A methionine sits at the centre of this site on a DndE family protein from Methanomethylophilus alvi, sharing a helix with two tyrosines and several charged residues. The binder is a 112-residue nanobody.

Target sequence: MIDTMSSKLKLSKVATQQVDALSKVLGLKRNIICRIALGMSVNLENPPNDEKDTSGQEFNQSTIVGVDEMILTALIANQYKCRIDPDKFFSTYVRLEIVRGLDLMYKIYMRINSPTEFMKEICKLA

Starting nanobody: EVQLVESGGGLVQAGGSLRLSCVASGIVFSLNNMAWYRQPPGNERDWVATIYRGDTDYADSVKGRFTVSRDNAKNTLYLQMNSLEPEDTATYYCWDFDRNIWGQGTLVTVSS

Backbone model:
């Protein structure tokens, strides 16, 4: 329990608004929305852009990553074409993936506005 | 309580132009994440355009003819519709995603 900062992440204010809006319209818990977002983003070829705002919603690693740390580390390292700092795995790298994934989901939902059709579309992209 | 009210619809000849307005009332401070949808008579509601934090995106069928803009000082979202076609005939709705609220709609009829 010494390294509790590395086991937490804080979203930006914008990403927090996005996860709340998605949670409302999809009827899913925020951690579930974040897990979907993470899955979508780590499958992209390039790493996400930086995001300096960390003033939003906090999440614990256990509710987002669970037992998948090794697999997610490999996927993220592949995007960056190098090894990633394990001390920053959750607080930085997973956070940036979730921020990008939430933005993608948010923009997709804006064009669909149907939970059923949205989930079909997300399944195609995953 | 936020309410959205569309206006500016009406009858117009093909090739004409209309500007729709969506006015937000109540305690509203910005219209950052909004969309226009339309429902043609007897059909499902279709996406028309989105404004997301100043970025805009359009359905292929309206791209180049329709423009979304906003005036946050007036709490108003606009849809400028040019080169209107009979297929644009529909009730047009604005939608605030963050609040998940819809306006009541404004009817646009495009005659040949």
């Amino acid at each position: 329990m010494i390294d509790t900062m590395s086991s937490k992440l804080k979203l930006s204010k914008v990403a927090t608004q996005q996860v709340d809006a998605l949670s409302k319209v999809l009827g899913l818990k925020r951690n579930i929305i974040c897990r979907i977002a993470l899955g979508m983003s780590v499958n992209l070829e390039n790493p996400p852009n930086d995001e300096k705002d960390t003033s939003g919603q906090e999440f614990n690693q256990s509710t987002i990553v669970g037992v998948d740390e090794m697999i997610l580390t490999a996927l993220i390292a592949n995007q960056y074409k190098c090894r990633i700092d394990p001390d920053k795995f959750f607080s930085t790298y997973v956070r940036l993936e979730i921020v990008r994934g939430l933005d993608l989901m948010y923009k997709i939902y804006m064009r669909i506005n149907s939970p059923t059709e949205f989930m079909k579309e997300i399944c195609k992209l995953a | 309580e936020v309410q959205l009210v569309e206006s500016g619809g009406g009858l117009v000849q093909a090739g004409g132009s209309l500007r729709l307005s969506c006015v937000a009332s109540g305690i509203v401070f910005s219209l950052n994440n909004m969309a226009w949808y339309r429902q043609p008579p007897g059909n499902e509601r279709d996406w028309v355009a989105t404004i997301y934090r100043g970025d805009t995106d359009y359905a292929d069928s309206v791209k180049g003819r329709f423009t979304v803009s906003r005036d946050n000082a007036k709490n108003t979202l606009y849809l400028q519709m040019n080169s209107l076609e009979p297929e644009d005939t529909a009730t047009y709705y604005c939608w605030d995603f963050d609040r998940n609220i819809w306006g009541q709609g404004t009817l646009v009829t495009v005659s040949s």

All structures here are computer models, and every effect on binding is predicted from them rather than measured. Numbering runs sequentially along each chain, without an antibody scheme.

Initially, that methionine, Met110, meets the binder's Thr50 and Tyr52 in CDR2 and Trp95 and Phe97 in CDR3, while framework Tyr37 hydrogen-bonds to its backbone. Each variant is built on and compared with the parent sequence, meaning the best design so far. The parent changes only where edits are said to carry forward.

## Variant 1

The binder takes three edits: Asn33 to Leu, Ile51 to Met and Trp95 to Glu. Asn33, in CDR1, hydrogen-bonds to target Tyr106, Ile51 grazes Met110, and Trp95 lies against Tyr109, Met110 and Asn113.

Predicted binding is sharply reduced, and no reliable pose emerges. Placing a charge against a largely nonpolar patch is a plausible cause, though no edit is isolated.

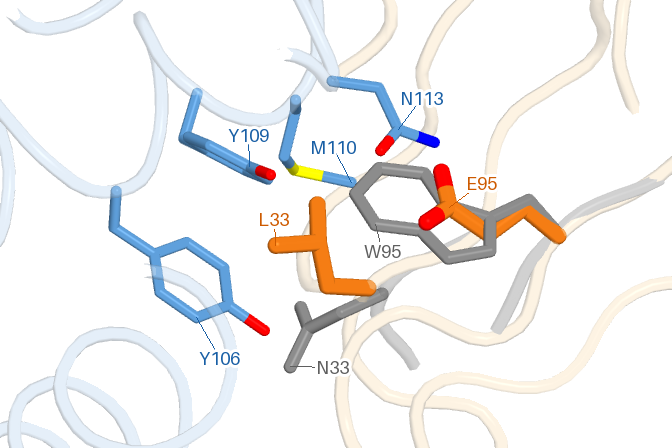
Trp95 to Glu and Asn33 to Leu overlaid on the parent pose, with old side chains gray, new ones orange, and target Tyr106, Tyr109, Met110 and Asn113 blue. Each close-up shows one of several predicted models, with close polar atoms joined by dashes; some don't hold up in repeat predictions, and the text doesn't count them.

## Variant 2

Binder Phe97 goes to Leu. The ring spans two helical stretches of the target, touching Ala21, Leu22 and Val25 on one and Tyr106, Tyr109 and Met110 on the other.

The edit is predicted to be harmful. Leucine keeps only the second group, apparently too small to bridge both here, and binder Asn33 loses its hydrogen bond.

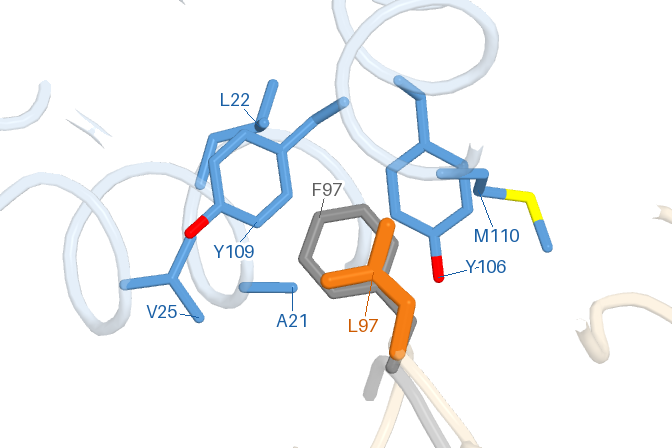
Phe97 to Leu among target Ala21, Leu22, Val25, Tyr106, Tyr109 and Met110.

## Variant 3

CDR3 receives Trp95 to Tyr, Phe97 to Trp and Asn100 to Tyr. Both original rings contact target Tyr109 and Met110, while Asn100 rests on Val25.

The modelled interface deteriorates badly, leaving the binder's placement uncertain. Aromatic character alone seems insufficient in this loop.

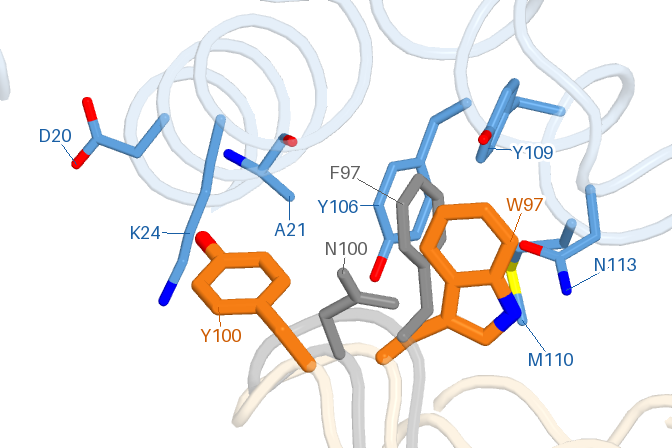
Phe97 to Trp and Asn100 to Tyr near target Ala21, Lys24, Tyr106 and Tyr109.

## Variant 4

The single edit Asn100 to Asp changes a binder residue that touches target Val25.

Predicted binding is reduced. Asp100 makes no lasting contact, perhaps because its charge favors water over valine in this setting.

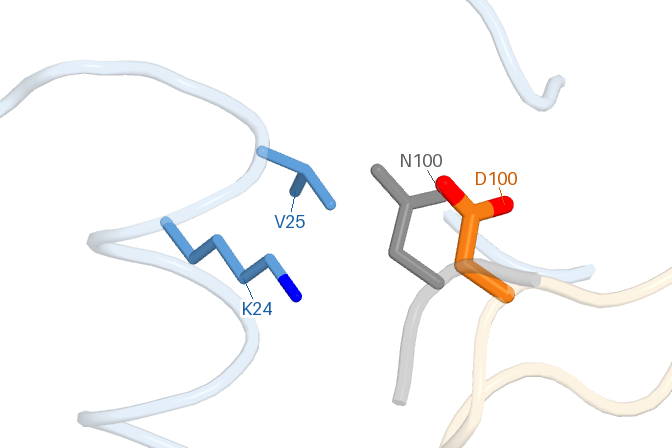
Asn100 to Asp beside target Lys24 and Val25.

## Variant 5

Phe97 to Tyr adds a hydroxyl to the binder ring lying among target Leu22, Val25, Tyr106 and Tyr109.

This is predicted to be very harmful, and the model finds no dependable pose. The nonpolar groove probably lacks room or a partner for the hydroxyl.

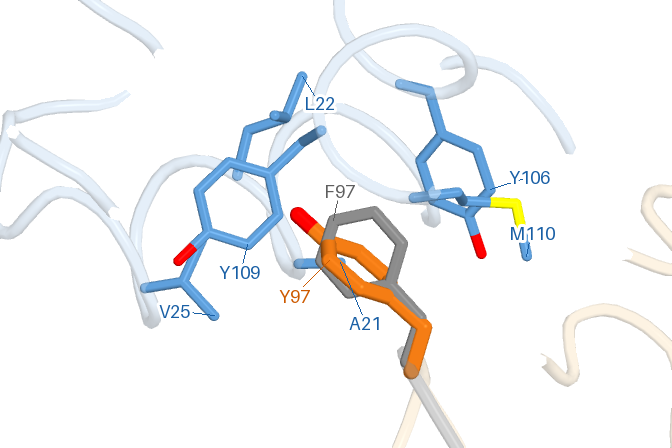
Phe97 to Tyr overlaid on the parent pose, near target Leu22, Val25, Tyr106 and Tyr109.

## Variant 6

Arg53 to Gly and Asp57 to Thr in CDR2 join Phe97 to Tyr. Arg53 touches target Val14, Asp57 brushes Arg111, and Phe97 fills the groove.

Predicted binding falls steeply, with no trustworthy pose. The tyrosine could account for this, so little is learned about the CDR2 edits.

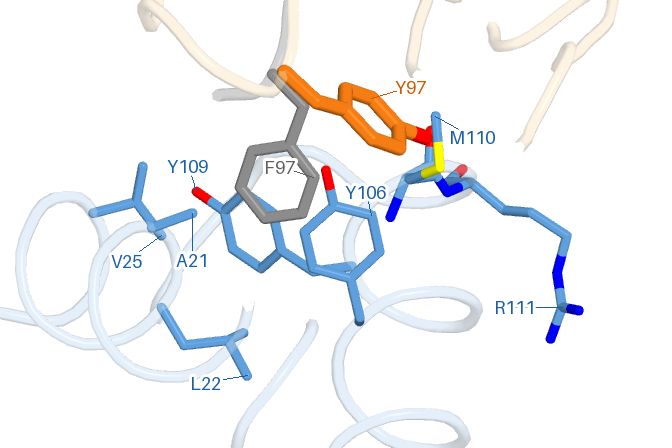
Phe97 to Tyr overlaid on the parent pose, near target Val25, Tyr106, Met110 and Arg111.

## Variant 7

Binder Arg53, which leans on target Val14, goes to Lys.

Predicted binding is essentially unchanged. Lys53 forms a salt bridge with target Asp103, but the binder loses Asn33's hydrogen bond and Asn100's contact with Val25, which may cancel the gain. The edit is not kept.

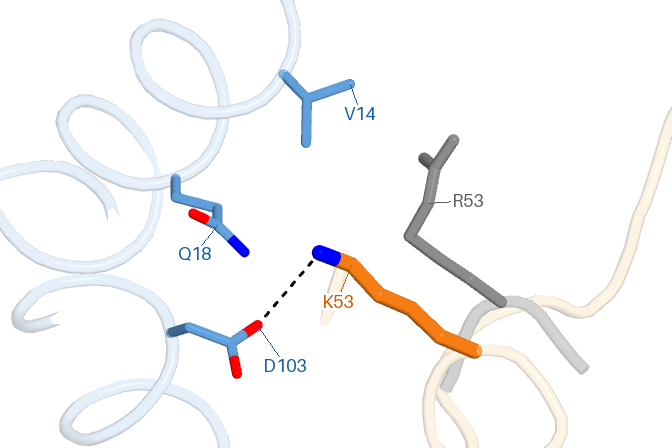
Arg53 to Lys with target Val14, Gln18 and Asp103.

## Variant 8

The binder edits are Trp95 to Ser, Asp98 to Tyr and Arg99 to Tyr. Trp95 covers target Tyr109 and Met110, Asp98 hydrogen-bonds to Tyr106 and, through its backbone, Lys24, and Arg99 skims Lys24.

The modelled interface deteriorates severely, and the pose is unresolved. Removing both a large ring and a hydrogen-bonding carboxylate may be too costly.

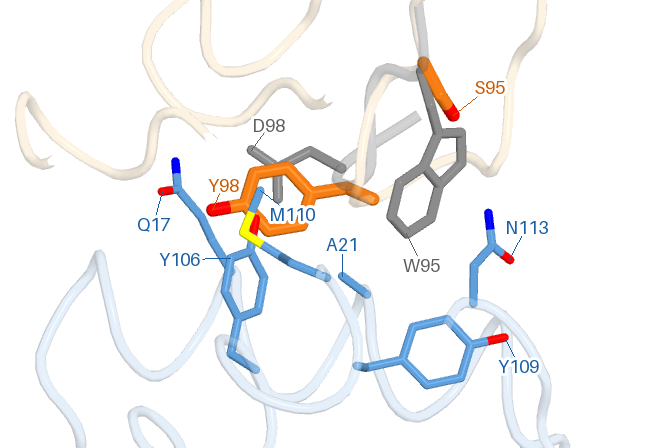
Asp98 to Tyr and Trp95 to Ser overlaid on the parent pose, near target Tyr106, Tyr109 and Met110.

## Variant 9

This variant combines Arg53 to Lys, Phe97 to Tyr and Asn100 to Ala. The old residues touch the target's Val14, groove and Val25, respectively.

Predicted binding is greatly reduced. The binder shifts, with Tyr97 making backbone hydrogen bonds to target Tyr106, Tyr109 and Met110, and Ala100 one to Lys24. Binder Asn33 leaves Tyr106 and Tyr37 loses its bond to Met110, suggesting that the new bonds poorly replace the original fit.

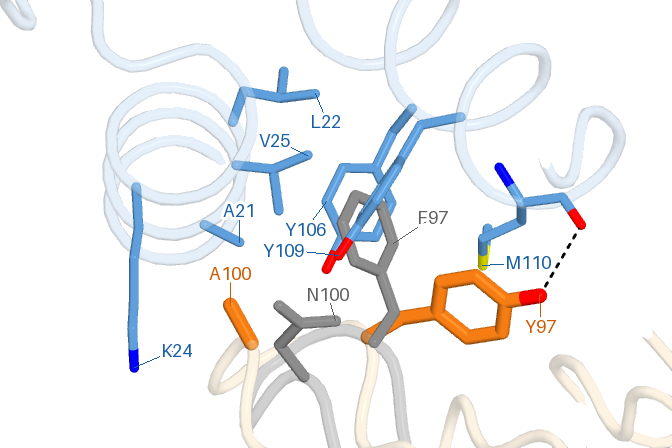
Phe97 to Tyr and Asn100 to Ala with target Lys24, Val25, Tyr106, Tyr109 and Met110.

## Variant 10

Tyr52 to Phe comes with Phe97 to Val and Arg99 to Tyr. Binder Tyr52 hydrogen-bonds to target Gln18 and Asp103, Phe97 spans the groove, and Arg99 grazes Lys24.

The combination is predicted to be harmful. Phe52 stays against the target without those bonds, Tyr99 finds no stable partner, and Val97 reaches only Tyr106, Tyr109 and Met110. An underfilled groove may be responsible.

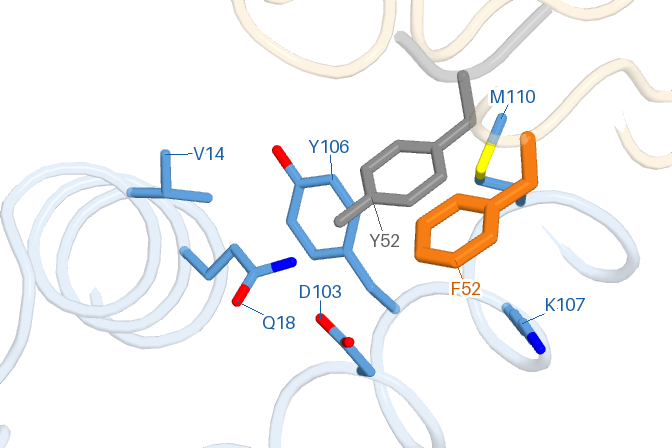
Tyr52 to Phe with target Gln18, Asp103, Tyr106 and Lys107.

## Variant 11

Here Tyr52 to Phe accompanies Arg53 to Thr and Phe97 to Tyr. The outgoing residues contact target Gln18 and Asp103, Val14, and the groove, respectively.

A large drop in predicted binding follows, without a credible pose. As in variant 5, tyrosine at 97 is the likely problem.

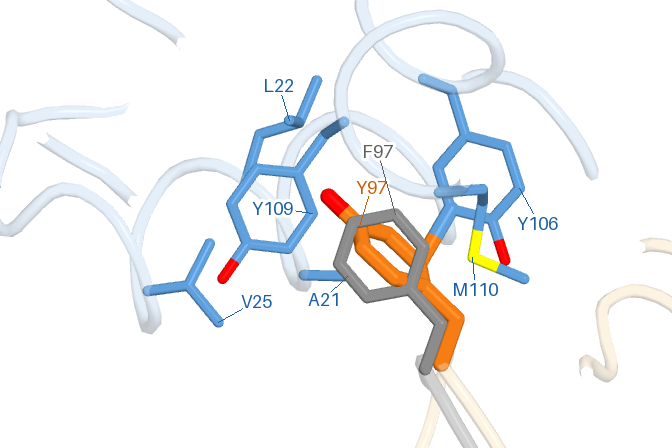
Phe97 to Tyr among target Leu22, Val25, Tyr106 and Tyr109.

## Variant 12

The edits are Asn33 to Phe, Thr50 to Val and Trp95 to Gln. Binder Asn33 bonds to target Tyr106, while Thr50 and Trp95 both touch Met110.

The modelled interface deteriorates heavily and has no clear pose. Crowding at 33 or loss of the tryptophan's broad surface could each contribute.

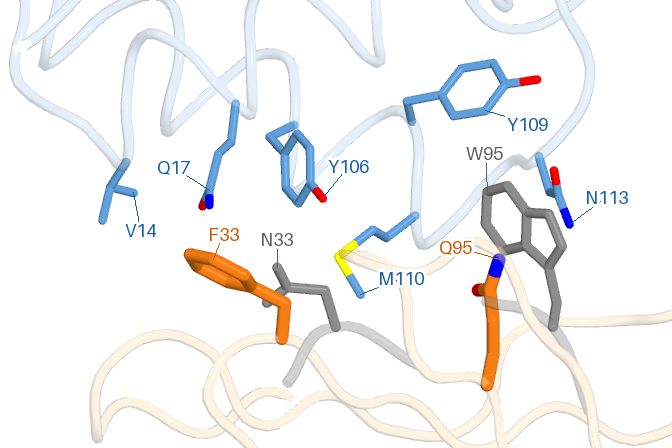
Asn33 to Phe and Trp95 to Gln near target Tyr106, Tyr109, Met110 and Asn113.

## Variant 13

Asp57 to Gly, Asp98 to Asn and Asn100 to Gln remove two negative charges from the binder. Asp57 brushes target Arg111, Asp98 bonds to Lys24 and Tyr106, and Asn100 meets Val25.

Together they are predicted to be very harmful. No convincing pose remains, possibly because those charges complement the target's basic residues.

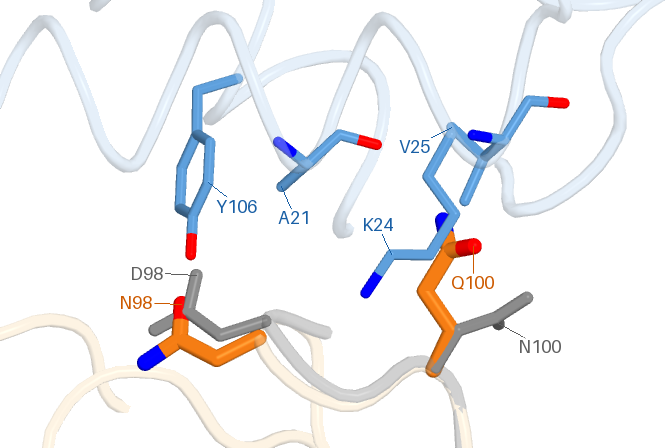
Asp98 to Asn and Asn100 to Gln overlaid on the parent pose, near target Lys24, Val25 and Tyr106.

## Variant 14

Tyr52 to Phe now appears alone. The binder's tyrosine hydrogen-bonds to target Gln18 and Asp103 and lies against Tyr106, Lys107 and Met110.

Predicted binding is improved, and the edit carries forward. Phe52 contacts target Asp103, Tyr106 and Lys107, and two salt bridges appear: binder Arg53 to Asp103, and binder Asp55 to Lys107. Removing the hydroxyl may free Asp103 for a charged partner, outweighing the lost hydrogen bonds, including Asn33's.

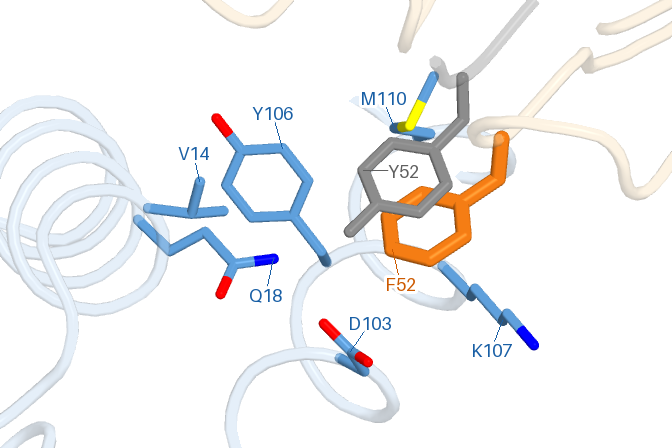
Tyr52 to Phe beside target Gln18, Asp103, Tyr106 and Lys107.

## Variant 15

Phe97 to Leu is made in the new parent sequence, where the ring touches target Leu22, Val25, Tyr106, Tyr109 and Met110.

The modelled interface deteriorates. Despite added contacts from binder Tyr37 and Trp102, leucine misses target Leu22 and Val25, again suggesting that both sides of the groove matter.

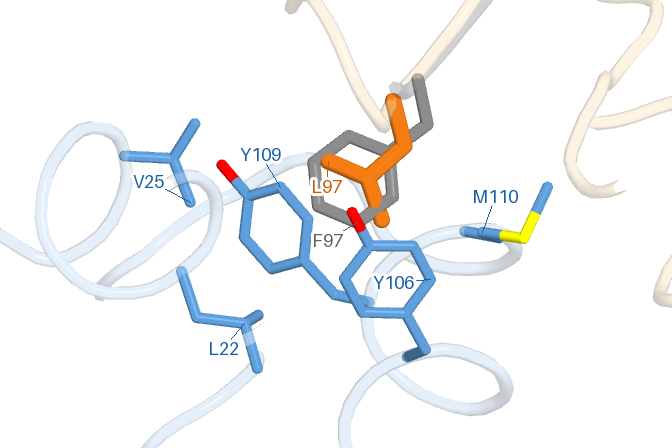
Phe97 to Leu with target Leu22, Val25, Tyr106, Tyr109 and Met110.

## Variant 16

Thr50 to Phe and Arg53 to Lys join Phe97 to Leu. Binder Thr50 touches target Met110, Arg53 pairs with Asp103, and Phe97 bridges the groove.

The set is predicted to be helpful, and all three edits carry forward. Phe50 spreads across target Lys107, Met110 and Arg111, Lys53 keeps the salt bridge, and Leu97 now reaches Val25. The added ring may seat the binder so that leucine suffices, but no variant tests it alone.

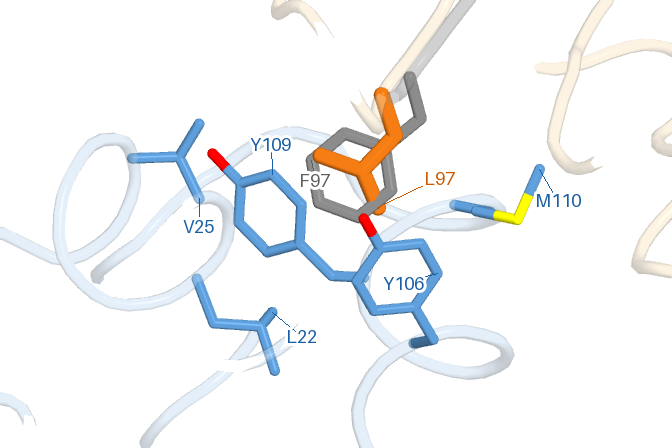
Phe97 to Leu amid target Leu22, Val25, Tyr106, Tyr109 and Met110.

## Variant 17

The binder receives Ala35 to Arg, Ile51 to Leu and Phe52 to Leu. Ala35 and Ile51 only graze target Met110, whereas Phe52 contacts Asp103, Tyr106, Lys107 and Met110.

Predicted binding is much reduced, with no settled pose. A bulky charge near the methionine or loss of the ring could explain it.

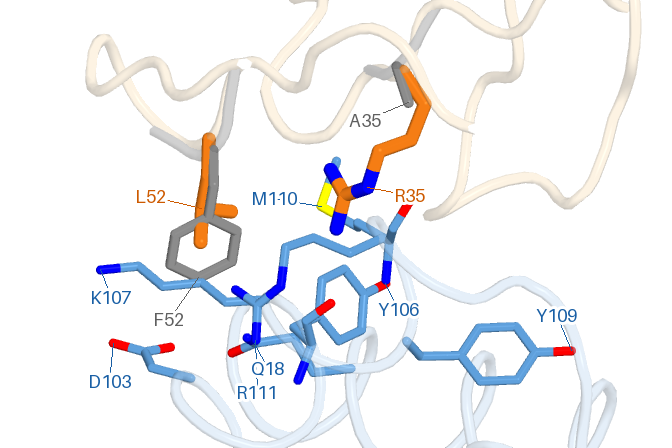
Phe52 to Leu and Ala35 to Arg overlaid on the parent pose, near target Asp103, Tyr106, Lys107 and Met110.

## Variant 18

Met34 to Arg, Phe50 to Arg and Asp98 to Pro come together. Binder Met34 skims target Met110, Phe50 covers Lys107, Met110 and Arg111, and Asp98 touches Gln17 and bonds to Tyr106.

These edits are predicted to be highly harmful, and the binder cannot be placed reliably. Arg50 may repel the target's basic residues, and proline cannot supply aspartate's hydrogen bond.

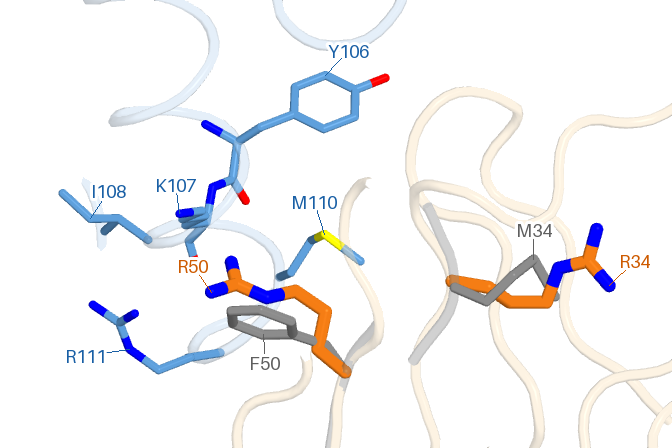
Phe50 to Arg and Met34 to Arg overlaid on the parent pose, near target Lys107, Met110 and Arg111.

## Variant 19

The edits are Phe29 to Asp and Asn33 to Ser in CDR1, plus Asn100 to Asp. Phe29 has no consistent contact, Asn33 touches target Tyr106 and Met110, and Asn100 meets Val25.

The modelled interface improves, and all three carry forward. The new residues have the same contacts as the old, leaving the gain unexplained. Unlike in variant 4, Asp100 stays against target Val25.

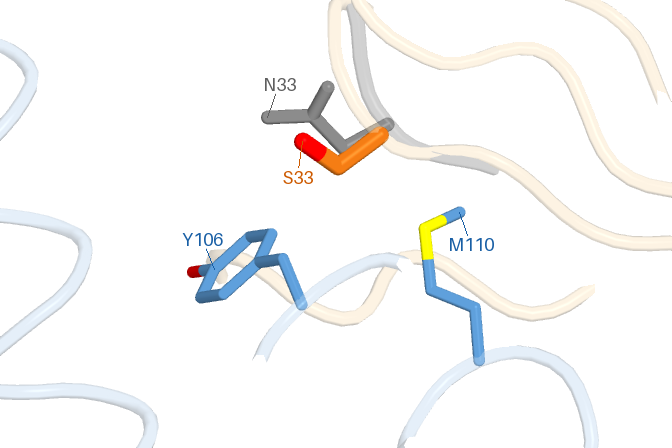
Asn33 to Ser beside target Tyr106 and Met110.

## What the predictions favor

Variant 19 is the best design overall, with predicted binding greatly improved over the start.

Final nanobody: EVQLVESGGGLVQAGGSLRLSCVASGIVDSLNSMAWYRQPPGNERDWVAFIFKGDTDYADSVKGRFTVSRDNAKNTLYLQMNSLEPEDTATYYCWDLDRDIWGQGTLVTVSS

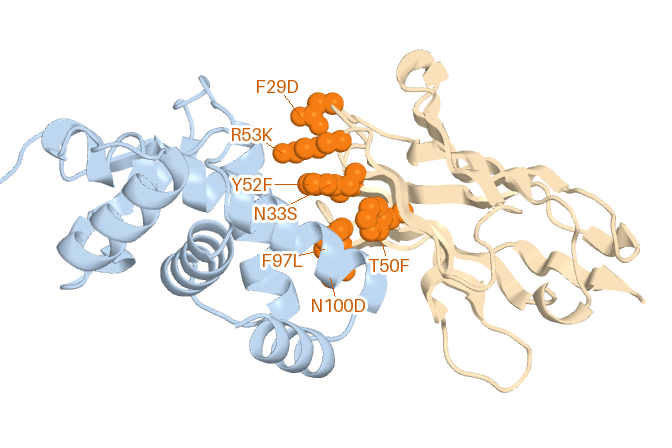
The final complex, with the target pale blue, the binder pale orange and side chains that differ from the start as orange spheres.

The predictions favor a nonpolar cluster around target Met110, made of binder Phe50, Phe52, Trp95 and Leu97. At 52, phenylalanine is preferred to tyrosine. Position 97 does best with a hydrophobic side chain reaching from target Tyr106 and Tyr109 across to Val25: phenylalanine does so, while leucine manages it only once Phe50 and Lys53 are present.

Around this core, the favored models pair a positive residue at 53 with target Asp103 and binder Asp55 with Lys107. They also keep hydrogen bonds from binder Asp98 to Tyr106 and from binder Tyr37 to the target backbone.

The predictions argue most clearly against tyrosine at 97. They also disfavor replacing Trp95 or Asp98 and introducing arginine near target Met110, although that evidence comes only from combined edits.